The starting design is a 118-residue nanobody (VHH) set against a bacterial putative Se/S carrier protein-like domain-containing protein, of which the sequence here may be just one domain. All structures and binding effects are computed, not measured, and may be mistaken.

Target: MTGKPDYLIALFNSVSHVIRAERILNGQGIPHKIVPVPKHISSDCGVCIRFLPEYRDQIIQKLEGKTEIIEIREL

Starting nanobody: EVQLVESGGGLVQPGGSLRLSCAASDYTFSIIFTGWYRQAPGKGREFVAAIFDGGETNYADSVKGRFTISRDNSKNTVYLQMNSLRAEDTAVYYCAAIVEGPGLSGYWGQGTQVTVSS

Predicted structure:
Amino acid sequence: MTGKPDYLIALFNSVSHVIRAERILNGQGIPHKIVPVPKHISSDCGVCIRFLPEYRDQIIQKLEGKTEIIEIREL
Amino acid sequence: EVQLVESGGGLVQPGGSLRLSCAASDYTFSIIFTGWYRQAPGKGREFVAAIFDGGETNYADSVKGRFTISRDNSKNTVYLQMNSLRAEDTAVYYCAAIVEGPGLSGYWGQGTQVTVSS
Repeated sequence: MTGKPDYLIALFNSVSHVIRAERILNGQGIPHKIVPVPKHISSDCGVCIRFLPEYRDQIIQKLEGKTEIIEIREL
Repeated sequence: EVQLVESGGGLVQPGGSLRLSCAASDYTFSIIFTGWYRQAPGKGREFVAAIFDGGETNYADSVKGRFTISRDNSKNTVYLQMNSLRAEDTAVYYCAAIVEGPGLSGYWGQGTQVTVSS
């Protein structure tokens, strides 16, 4: 029986920030997915970006100055 | 492209109810997320509620227990039932959608005014 991969999520202030971030990550070929914010996490927009931990630093670097990540949490 | 049209806003007394609708007019692409946001005069746009294509819902703490988001796939319409309305709920309510095609795109409606006043 296989378990799920461990994922991280990036939280944003708005849907517009999420879409901007997604477009940047997609253009850079960085694997990610738009997913619901888990119910145990309080959220200002209800949607976040899920990714594997090995892309964390790359994602932070590519979004810096372009769209603000509020917080990165474990999924 | 996708057009989103909000309706159902109006003037209501405190404690009253309204149901907002967000109808999508073009669904060449899959809608994966629909959310409601509101903007009161002099404030930024704030999250209210959201529903994903799998049916999962999220709510802002300020509306939990009073507002319910739902979807009718046969009509491509998302609803926001607002009960126990308060003066603080006065705002222009916007729907937003994330649509999956070749990539992801975001769309906003024009907004519908909700006014809660004696």

Numbering runs sequentially along each chain, with no antibody scheme applied. The nanobody covers part of a target helix and the neighboring strands and loops. From CDR1, Phe33 lies against target Val15 and Val47. From CDR2, Phe52 covers target Val35, Pro36 and Val47, Glu56 leans on Pro36, and Asn58 hydrogen-bonds to the backbone of Val37. In CDR3, Ile98 meets target Val15 and Ile19, while Leu104 meets target Glu22 and Ile34.

The framework takes part too. Binder Tyr37 touches target Val15 and Cys45 and hydrogen-bonds to the Cys45 backbone, and binder Phe47 rests on target Asp44, Cys45 and Gly46. Each candidate is built from and compared with the reference, the best design so far, which at first is this one.

## Candidate 1: F52R + I98M + L104I

Three hydrophobic binder residues change: Phe52, over target Val35, Pro36 and Val47; Ile98, against target Val15 and Ile19; and Leu104, beside target Glu22 and Ile34. The predicted effect is negative. No reliable binding arrangement emerges, so new contacts cannot be read. A charged arginine on a nonpolar patch is a plausible cause, though the other replacements may contribute.

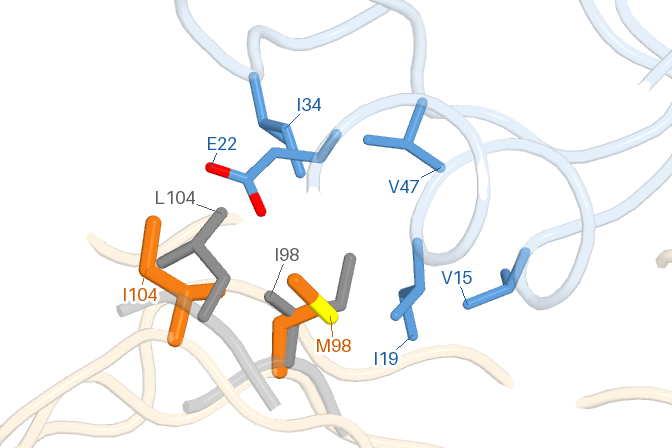
I98M and L104I laid onto the reference pose near target Val15, Ile19, Glu22 and Ile34, with old side chains gray, new ones orange and target residues blue. Here and below, any dashes link polar atoms that lie close in one sampled model; the text counts only contacts that most of the models share.

## Candidate 2: F33Y + F52Q

Binder Phe33 touches target Val15 and Val47, and binder Phe52 shares Val47 while also covering Val35 and Pro36. Predicted affinity falls, and the nanobody's placement becomes uncertain. Both replacements bring polar groups to a largely hydrocarbon surface, where they may shed water without finding hydrogen-bond partners.

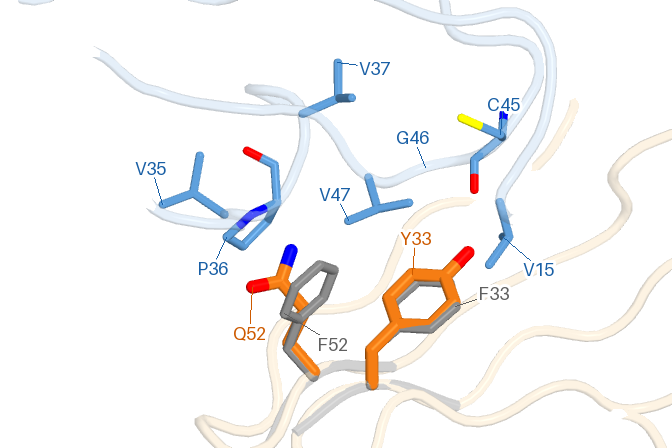
F33Y and F52Q laid onto the reference pose, with target Val15, Val35, Pro36 and Val47.

## Candidate 3: F33S + F52Q

The same two phenylalanines, which flank target Val47, now become serine and glutamine. The pair is predicted to destabilize the complex, again with no dependable pose. Losing both rings probably leaves the target's valines poorly covered. Since this candidate and the last share F52Q, neither shows what position 33 tolerates alone.

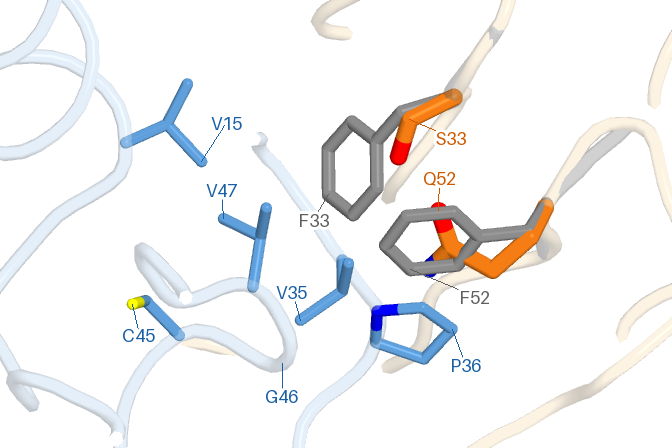
F33S and F52Q laid onto the reference pose, with target Val15, Val35, Pro36 and Val47.

## Candidate 4: E56M

Binder Glu56 in CDR2 leans on target Pro36. With methionine, predicted affinity is essentially unchanged, and the reference stays. Met56 touches the same proline, which suggests that this contact depends on the side chain's carbon stem more than on its charge.

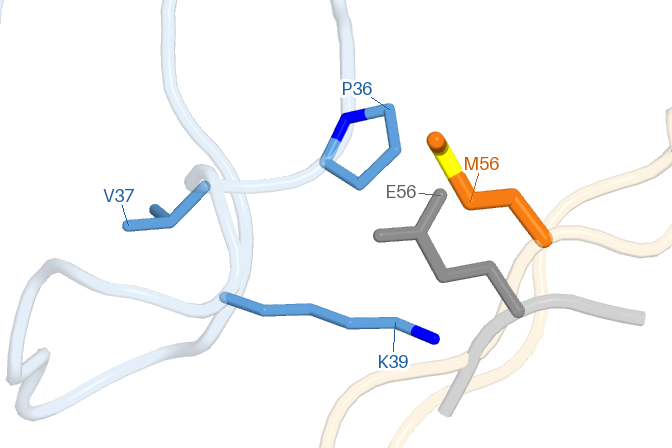
E56M beside target Pro36, Val37 and Lys39.

## Candidate 5: F52P + L104G

Binder Phe52 covers target Val35, Pro36 and Val47, and binder Leu104 reaches target Glu22 and Ile34. Here the predicted effect is negative, and the model cannot settle where the nanobody sits. Both replacements remove nonpolar bulk. Proline also restricts the backbone while glycine loosens it, so the loops may change shape.

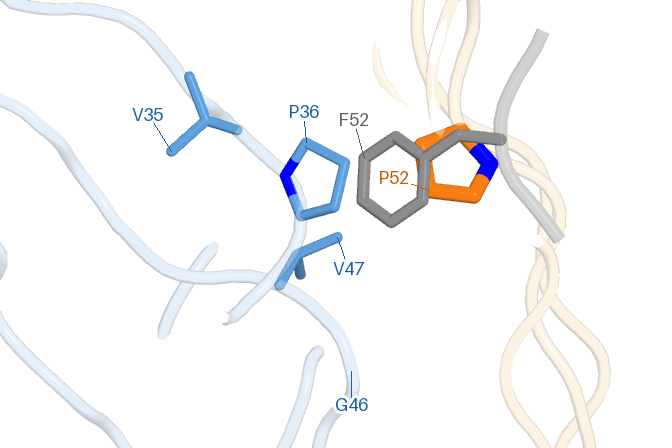
F52P with target Val35, Pro36, Gly46 and Val47.

## Candidate 6: F52L + L104Y + S105R

Binder Phe52 and Leu104 change again, at their contacts around target Pro36 and Ile34, along with Ser105, which only grazes target Ile19 and Arg23. Predicted affinity drops, and no trustworthy pose results. Tyrosine may crowd the leucine's site, and the new arginine could repel target Arg23, but these effects cannot be separated.

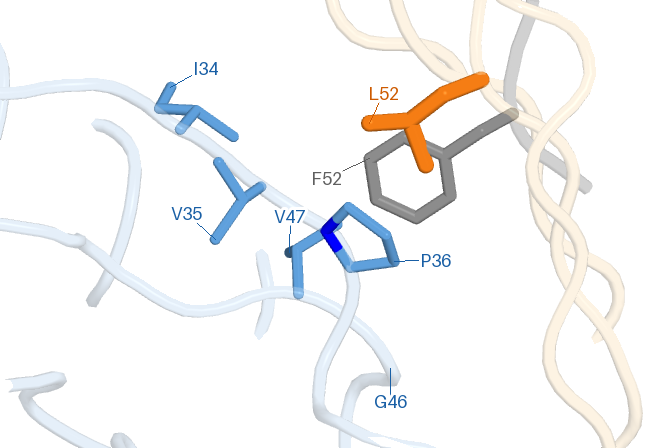
F52L with target Ile34, Val35, Pro36 and Val47.

## Candidate 7: F52L + G106D

Binder Phe52 sits over target Val35, Pro36 and Val47, while Gly106 makes only glancing contact with target Ile19 and Arg23. The predicted effect is neutral, so neither replacement is kept.

The pose shifts: Leu52 meets target Ile34, and Asp106 hydrogen-bonds to target Ser16. Binder Phe33 moves from target Val47 to Ile19, and binder Phe47 picks up Val47. Binder Asn58 gives up its bond to target Val37 and takes over Pro36 from binder Glu56. Gains and losses appear to cancel.

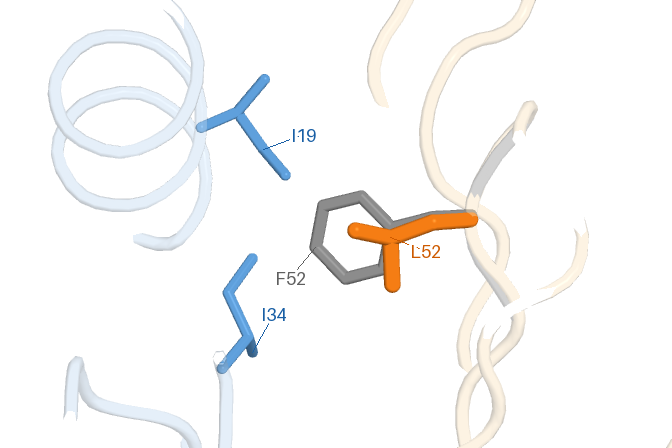
F52L with target Ile19 and Ile34, the old binder laid onto the new pose.

## Candidate 8: E56D + I98S + S105R

Binder Glu56 touches target Pro36, Ile98 lies against target Val15 and Ile19, and Ser105 brushes target Ile19 and Arg23. Together the replacements are predicted to destabilize the complex, leaving its geometry unresolved. Serine probably uncovers the hydrophobic helix face, although the shorter acid at 56 or the added positive charge could also matter.

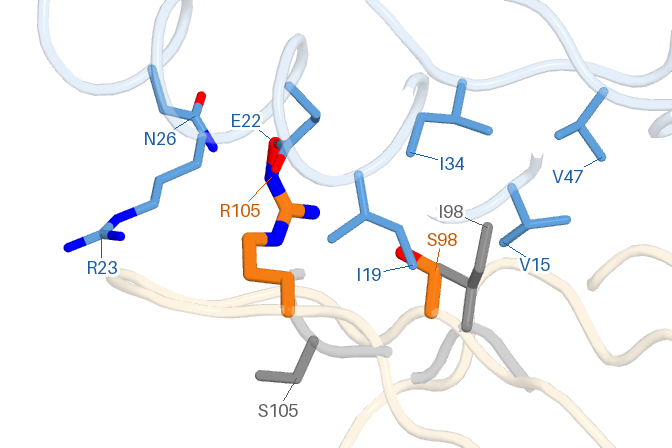
I98S and S105R near target Val15, Ile19, Glu22 and Arg23.

## Candidate 9: E56N + N58D + L104I

In the reference, binder Glu56 meets target Pro36, Asn58 bonds to the target Val37 backbone, and Leu104 contacts target Glu22 and Ile34. The modelled affinity falls, with no well-defined pose. Aspartate lacks asparagine's ability to donate a side-chain hydrogen bond, and isoleucine branches closer to the backbone than leucine. Either could disturb the fit, as could shortening residue 56.

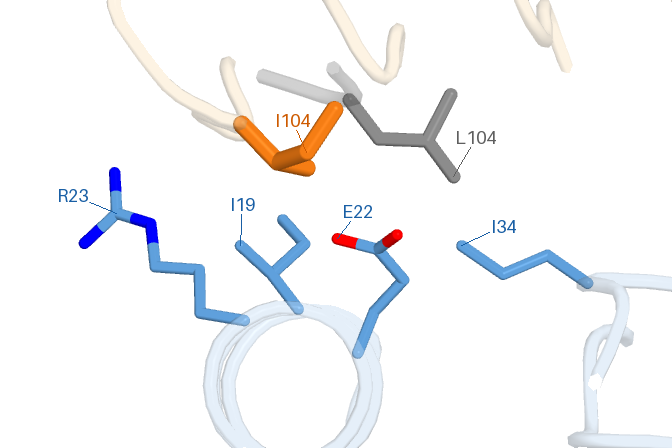
L104I among target Ile19, Glu22, Arg23 and Ile34.

## Candidate 10: G106L

Binder Gly106 in CDR3 has no side chain and only skims target Ile19 and Arg23. With leucine, predicted affinity rises sharply, and this candidate becomes the reference. Leu106 settles against target Val15 and Ser16. As the only replacement it earns the credit, most likely by covering helix surface that glycine left open while the other contacts stay in place.

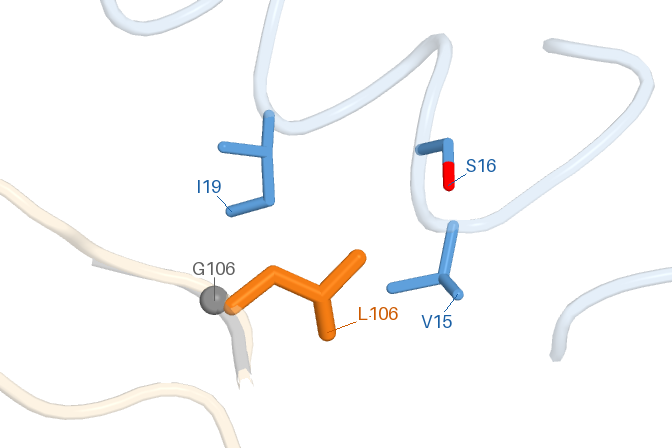
G106L next to target Val15, Ser16 and Ile19.

## Candidate 11: I32V + F52W + L106I

Binder Ile32 has no consistent target contact, Phe52 covers target Val35, Pro36 and Val47, and Leu106 lies on target Val15 and Ser16. The combination is predicted to stabilize the complex, and all three replacements carry forward.

Trp52 keeps the phenylalanine's partners and extends to target Ile34, which Val32 also brushes. Ile106 contacts target Val15 and Ile19. Binder Ile98 trades target Val15 for Ile34, binder Asn58 leaves target Val37 and rests on Pro36, and the binder's Pro102 backbone bonds to target Asn26. The larger ring's broader coverage is a reasonable explanation, but it is not isolated.

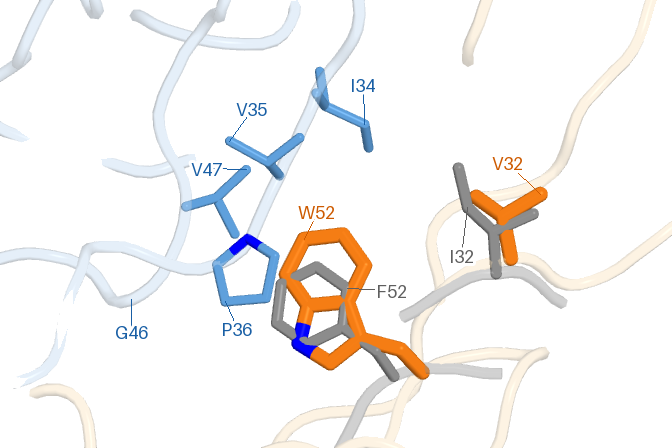
F52W and I32V with target Ile34, Val35, Pro36 and Val47.

## Candidate 12: S30G + W52F

Binder Ser30 makes no lasting contact, whereas Trp52 spans target Ile34, Val35, Pro36 and Val47. The predicted effect is strongly negative. Gly30 stays off the target, and Phe52 fails to reach target Ile34, which binder Ile98 also loses. Binder Asn58 leaves target Pro36 and switches its hydrogen bond from the Gly46 backbone to that of Val37. Tryptophan seems to support a whole set of contacts, though glycine could also loosen CDR1.

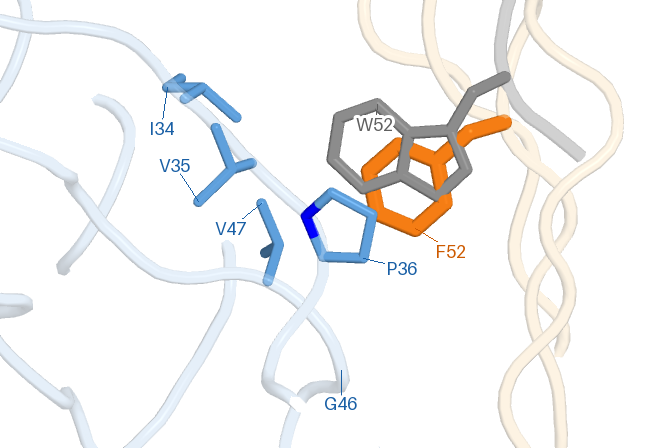
W52F over target Ile34, Val35, Pro36 and Val47.

## Candidate 13: T57I + L106 position, I106L

Binder Thr57 lightly touches target Lys39, and Ile106 contacts target Val15 and Ile19. Predicted affinity rises, making this the new reference. Leu106 returns to target Val15 and Ser16, while Ile57 has no regular partner. Hydrogen bonds from the binder backbone at Pro102 and Leu104, to target Asn26 and Glu22 respectively, disappear. Leucine may fit the helix better, or Ile57 may steady CDR2, but the contacts do not explain the gain.

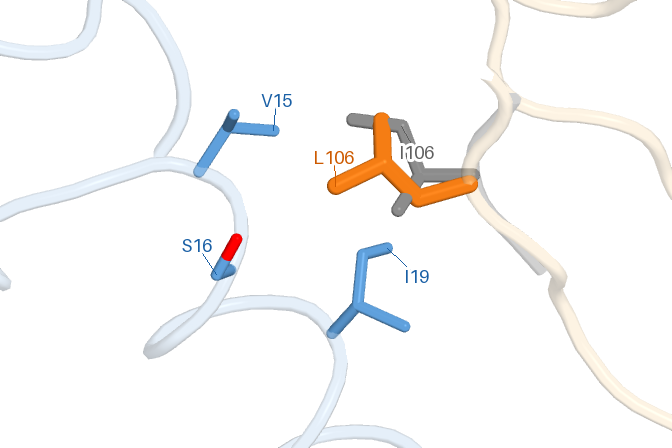
I106L beside target Val15, Ser16 and Ile19.

## Candidate 14: L104Y

Binder Leu104 now nestles among target Ile19, Glu22 and Ile34, and its backbone hydrogen-bonds to target Arg23. Tyrosine is predicted to destabilize the complex greatly.

Tyr104 retains only target Glu22 and Ile34. Binder Ile98 slips from target Ile34 to Val47, binder Leu106 gains target Ile19, and binder Asn58 loses target Pro36 and its bond to Gly46. The long, flat ring probably fits poorly between helix and strand, and the disturbance reaches as far as CDR2.

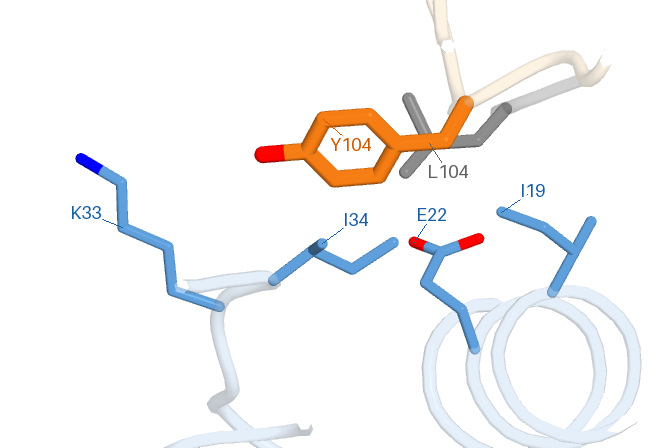
L104Y with target Ile19, Glu22, Lys33 and Ile34.

## Candidate 15: N58L

Binder Asn58 rests on target Pro36 and hydrogen-bonds to the target Gly46 backbone. Predicted affinity falls steeply with leucine. The nanobody adopts a different pose, with Leu58 against target Ile34, Val35 and Pro36. Leucine is close to asparagine in size but has no polar group, so the lost hydrogen bond probably helped to fix the orientation. Extra nonpolar contact does not make up for it.

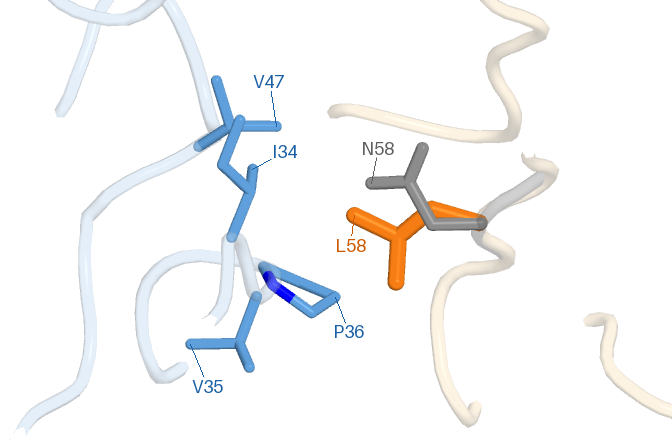
N58L with target Ile34, Val35, Pro36 and Val47, the old binder laid onto the new pose.

## Candidate 16: F33H

In the current reference, binder Phe33 lies against target Val47. The predicted effect of histidine is negative. His33 hardly reaches that valine, and the loss stands even though binder Leu106 adds a contact with target Ile19. A smaller, more polar ring is probably a poorer partner for a hydrocarbon side chain.

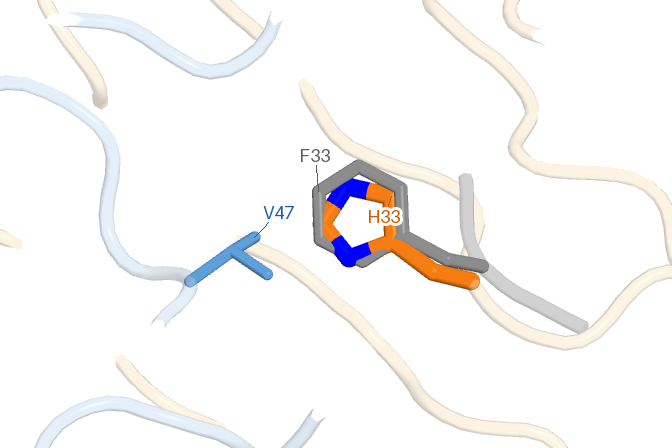
F33H beside target Val47.

## Candidate 17: F29S + V32I + L104Y

Binder Phe29 has no stable target contact, and Val32 grazes target Ile34. Leu104 sits among target Ile19, Glu22 and Ile34, its backbone bonded to Arg23. The result is a large fall in predicted affinity.

Neither Ser29 nor Ile32 holds the target. Tyr104 gains a hydrogen bond to the target Ile34 backbone but loses Ile19 and Arg23. As with L104Y alone, binder Ile98 leaves target Ile34 and binder Asn58 leaves target Pro36 and Gly46, this time bonding to Val37. The tyrosine could account for much of the decline.

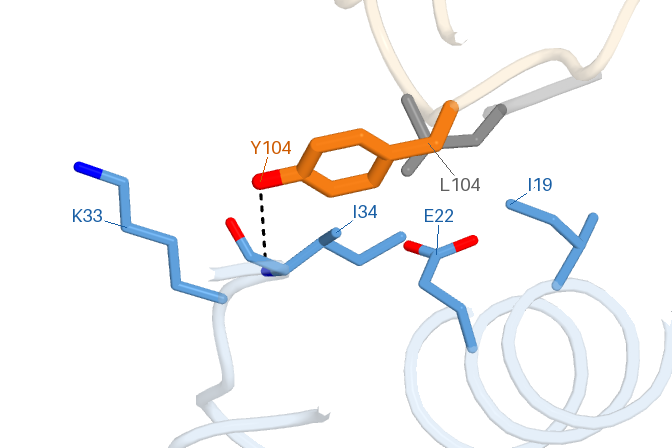
L104Y among target Ile19, Glu22, Lys33 and Ile34.

## Candidate 18: W52F + N58L + L104Y

Binder Trp52 covers target Ile34 through Pro36 and Val47, Asn58 holds target Pro36 and Gly46, and Leu104 bridges the target helix and Ile34. Replacing all three is predicted to destabilize the complex severely.

The pose changes. Phe52 meets target Ile19 and Ile34, Leu58 lies along target Ile34 through Pro36, and Tyr104 moves to target Ser16, Ile19 and Arg20, with its backbone bonded to Ser16. Two of these replacements are already unfavorable alone, and the rearrangement apparently offers no good substitute.

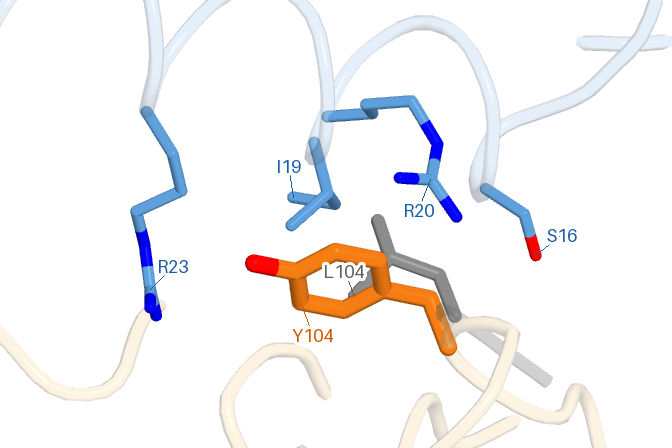
L104Y near target Ser16, Ile19, Arg20 and Arg23, the old binder laid onto the new pose.

## Candidate 19: W52F + L104Y

Binder Trp52 and Leu104 both touch target Ile34, the first from the Pro36 side and the second from the Ile19 side. The predicted effect is markedly negative. Phe52 loses target Ile34, and Tyr104 loses target Ile19 and Arg23. Binder Asn58 and Leu106 let go of target Pro36 and Ser16 respectively, while binder Phe47 gains target Asp44. Exchanging where the larger side chain sits does not seem to restore the fit.

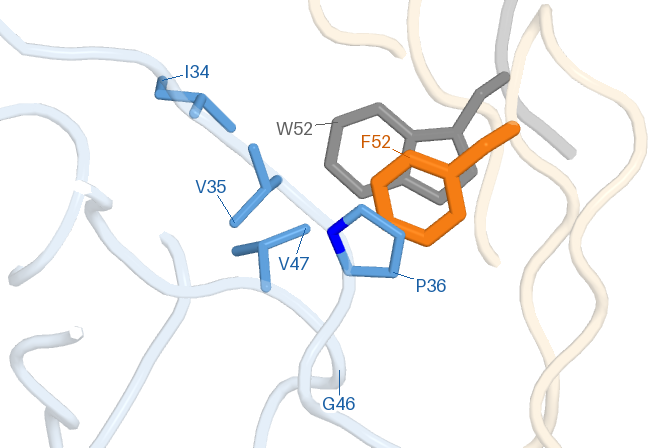
W52F with target Ile34, Val35, Pro36 and Val47.

## The resulting design

Candidate 13 is the best overall, carrying I32V + F52W + T57I + G106L relative to the start. Its predicted affinity is far higher than the starting design's, and its interface is modelled with confidence.

Final nanobody: EVQLVESGGGLVQPGGSLRLSCAASDYTFSIVFTGWYRQAPGKGREFVAAIWDGGEINYADSVKGRFTISRDNSKNTVYLQMNSLRAEDTAVYYCAAIVEGPGLSLYWGQGTQVTVSS

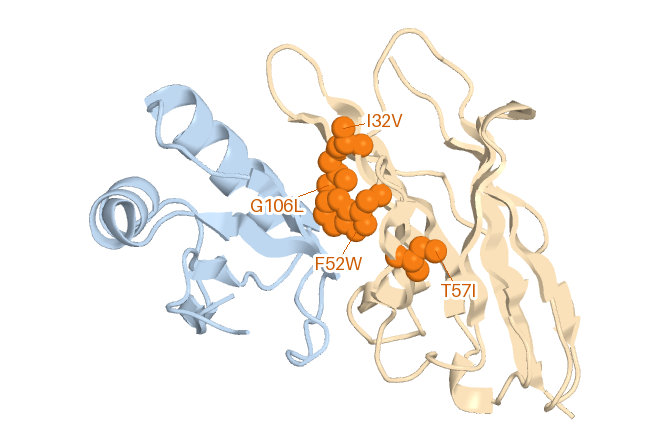
The whole final complex, with the target pale blue, the binder pale orange and side chains that differ from the start as orange spheres.

## What this target wants

The predictions favor close nonpolar coverage of the target's helix face at Val15 and Ile19 and of the adjoining Ile34, Val35, Pro36 and Val47. The clearest single gain is leucine at binder position 106, against target Val15 and Ser16. Tryptophan is favored at 52, where it spans the strand patch, although it was never changed alone. Leucine suits 104, between helix and strand, and phenylalanine suits 33, over target Val47.

Binder Ile98 bridges target Ile19 and Ile34, and the framework completes the surface, with Tyr37 and Trp108 on target Val15 and Phe47 on target Cys45 and Gly46. Hydrogen bonds to the target backbone appear to set the orientation: binder Tyr37 to Cys45, and binder Asn58 to Gly46. Position 56 accepts either glutamate or methionine in the starting design.

The predictions argue against tyrosine at 104, leucine at 58 and histidine at 33, each unfavorable by itself. On the weaker evidence of combined replacements, they also disfavor polar or charged residues and proline at 52, a return to phenylalanine there, serine at 98 and arginine at 105. Added hydrophobic bulk is favored where it covers open surface, but not where it displaces a fitted side chain or removes a hydrogen bond to the target backbone.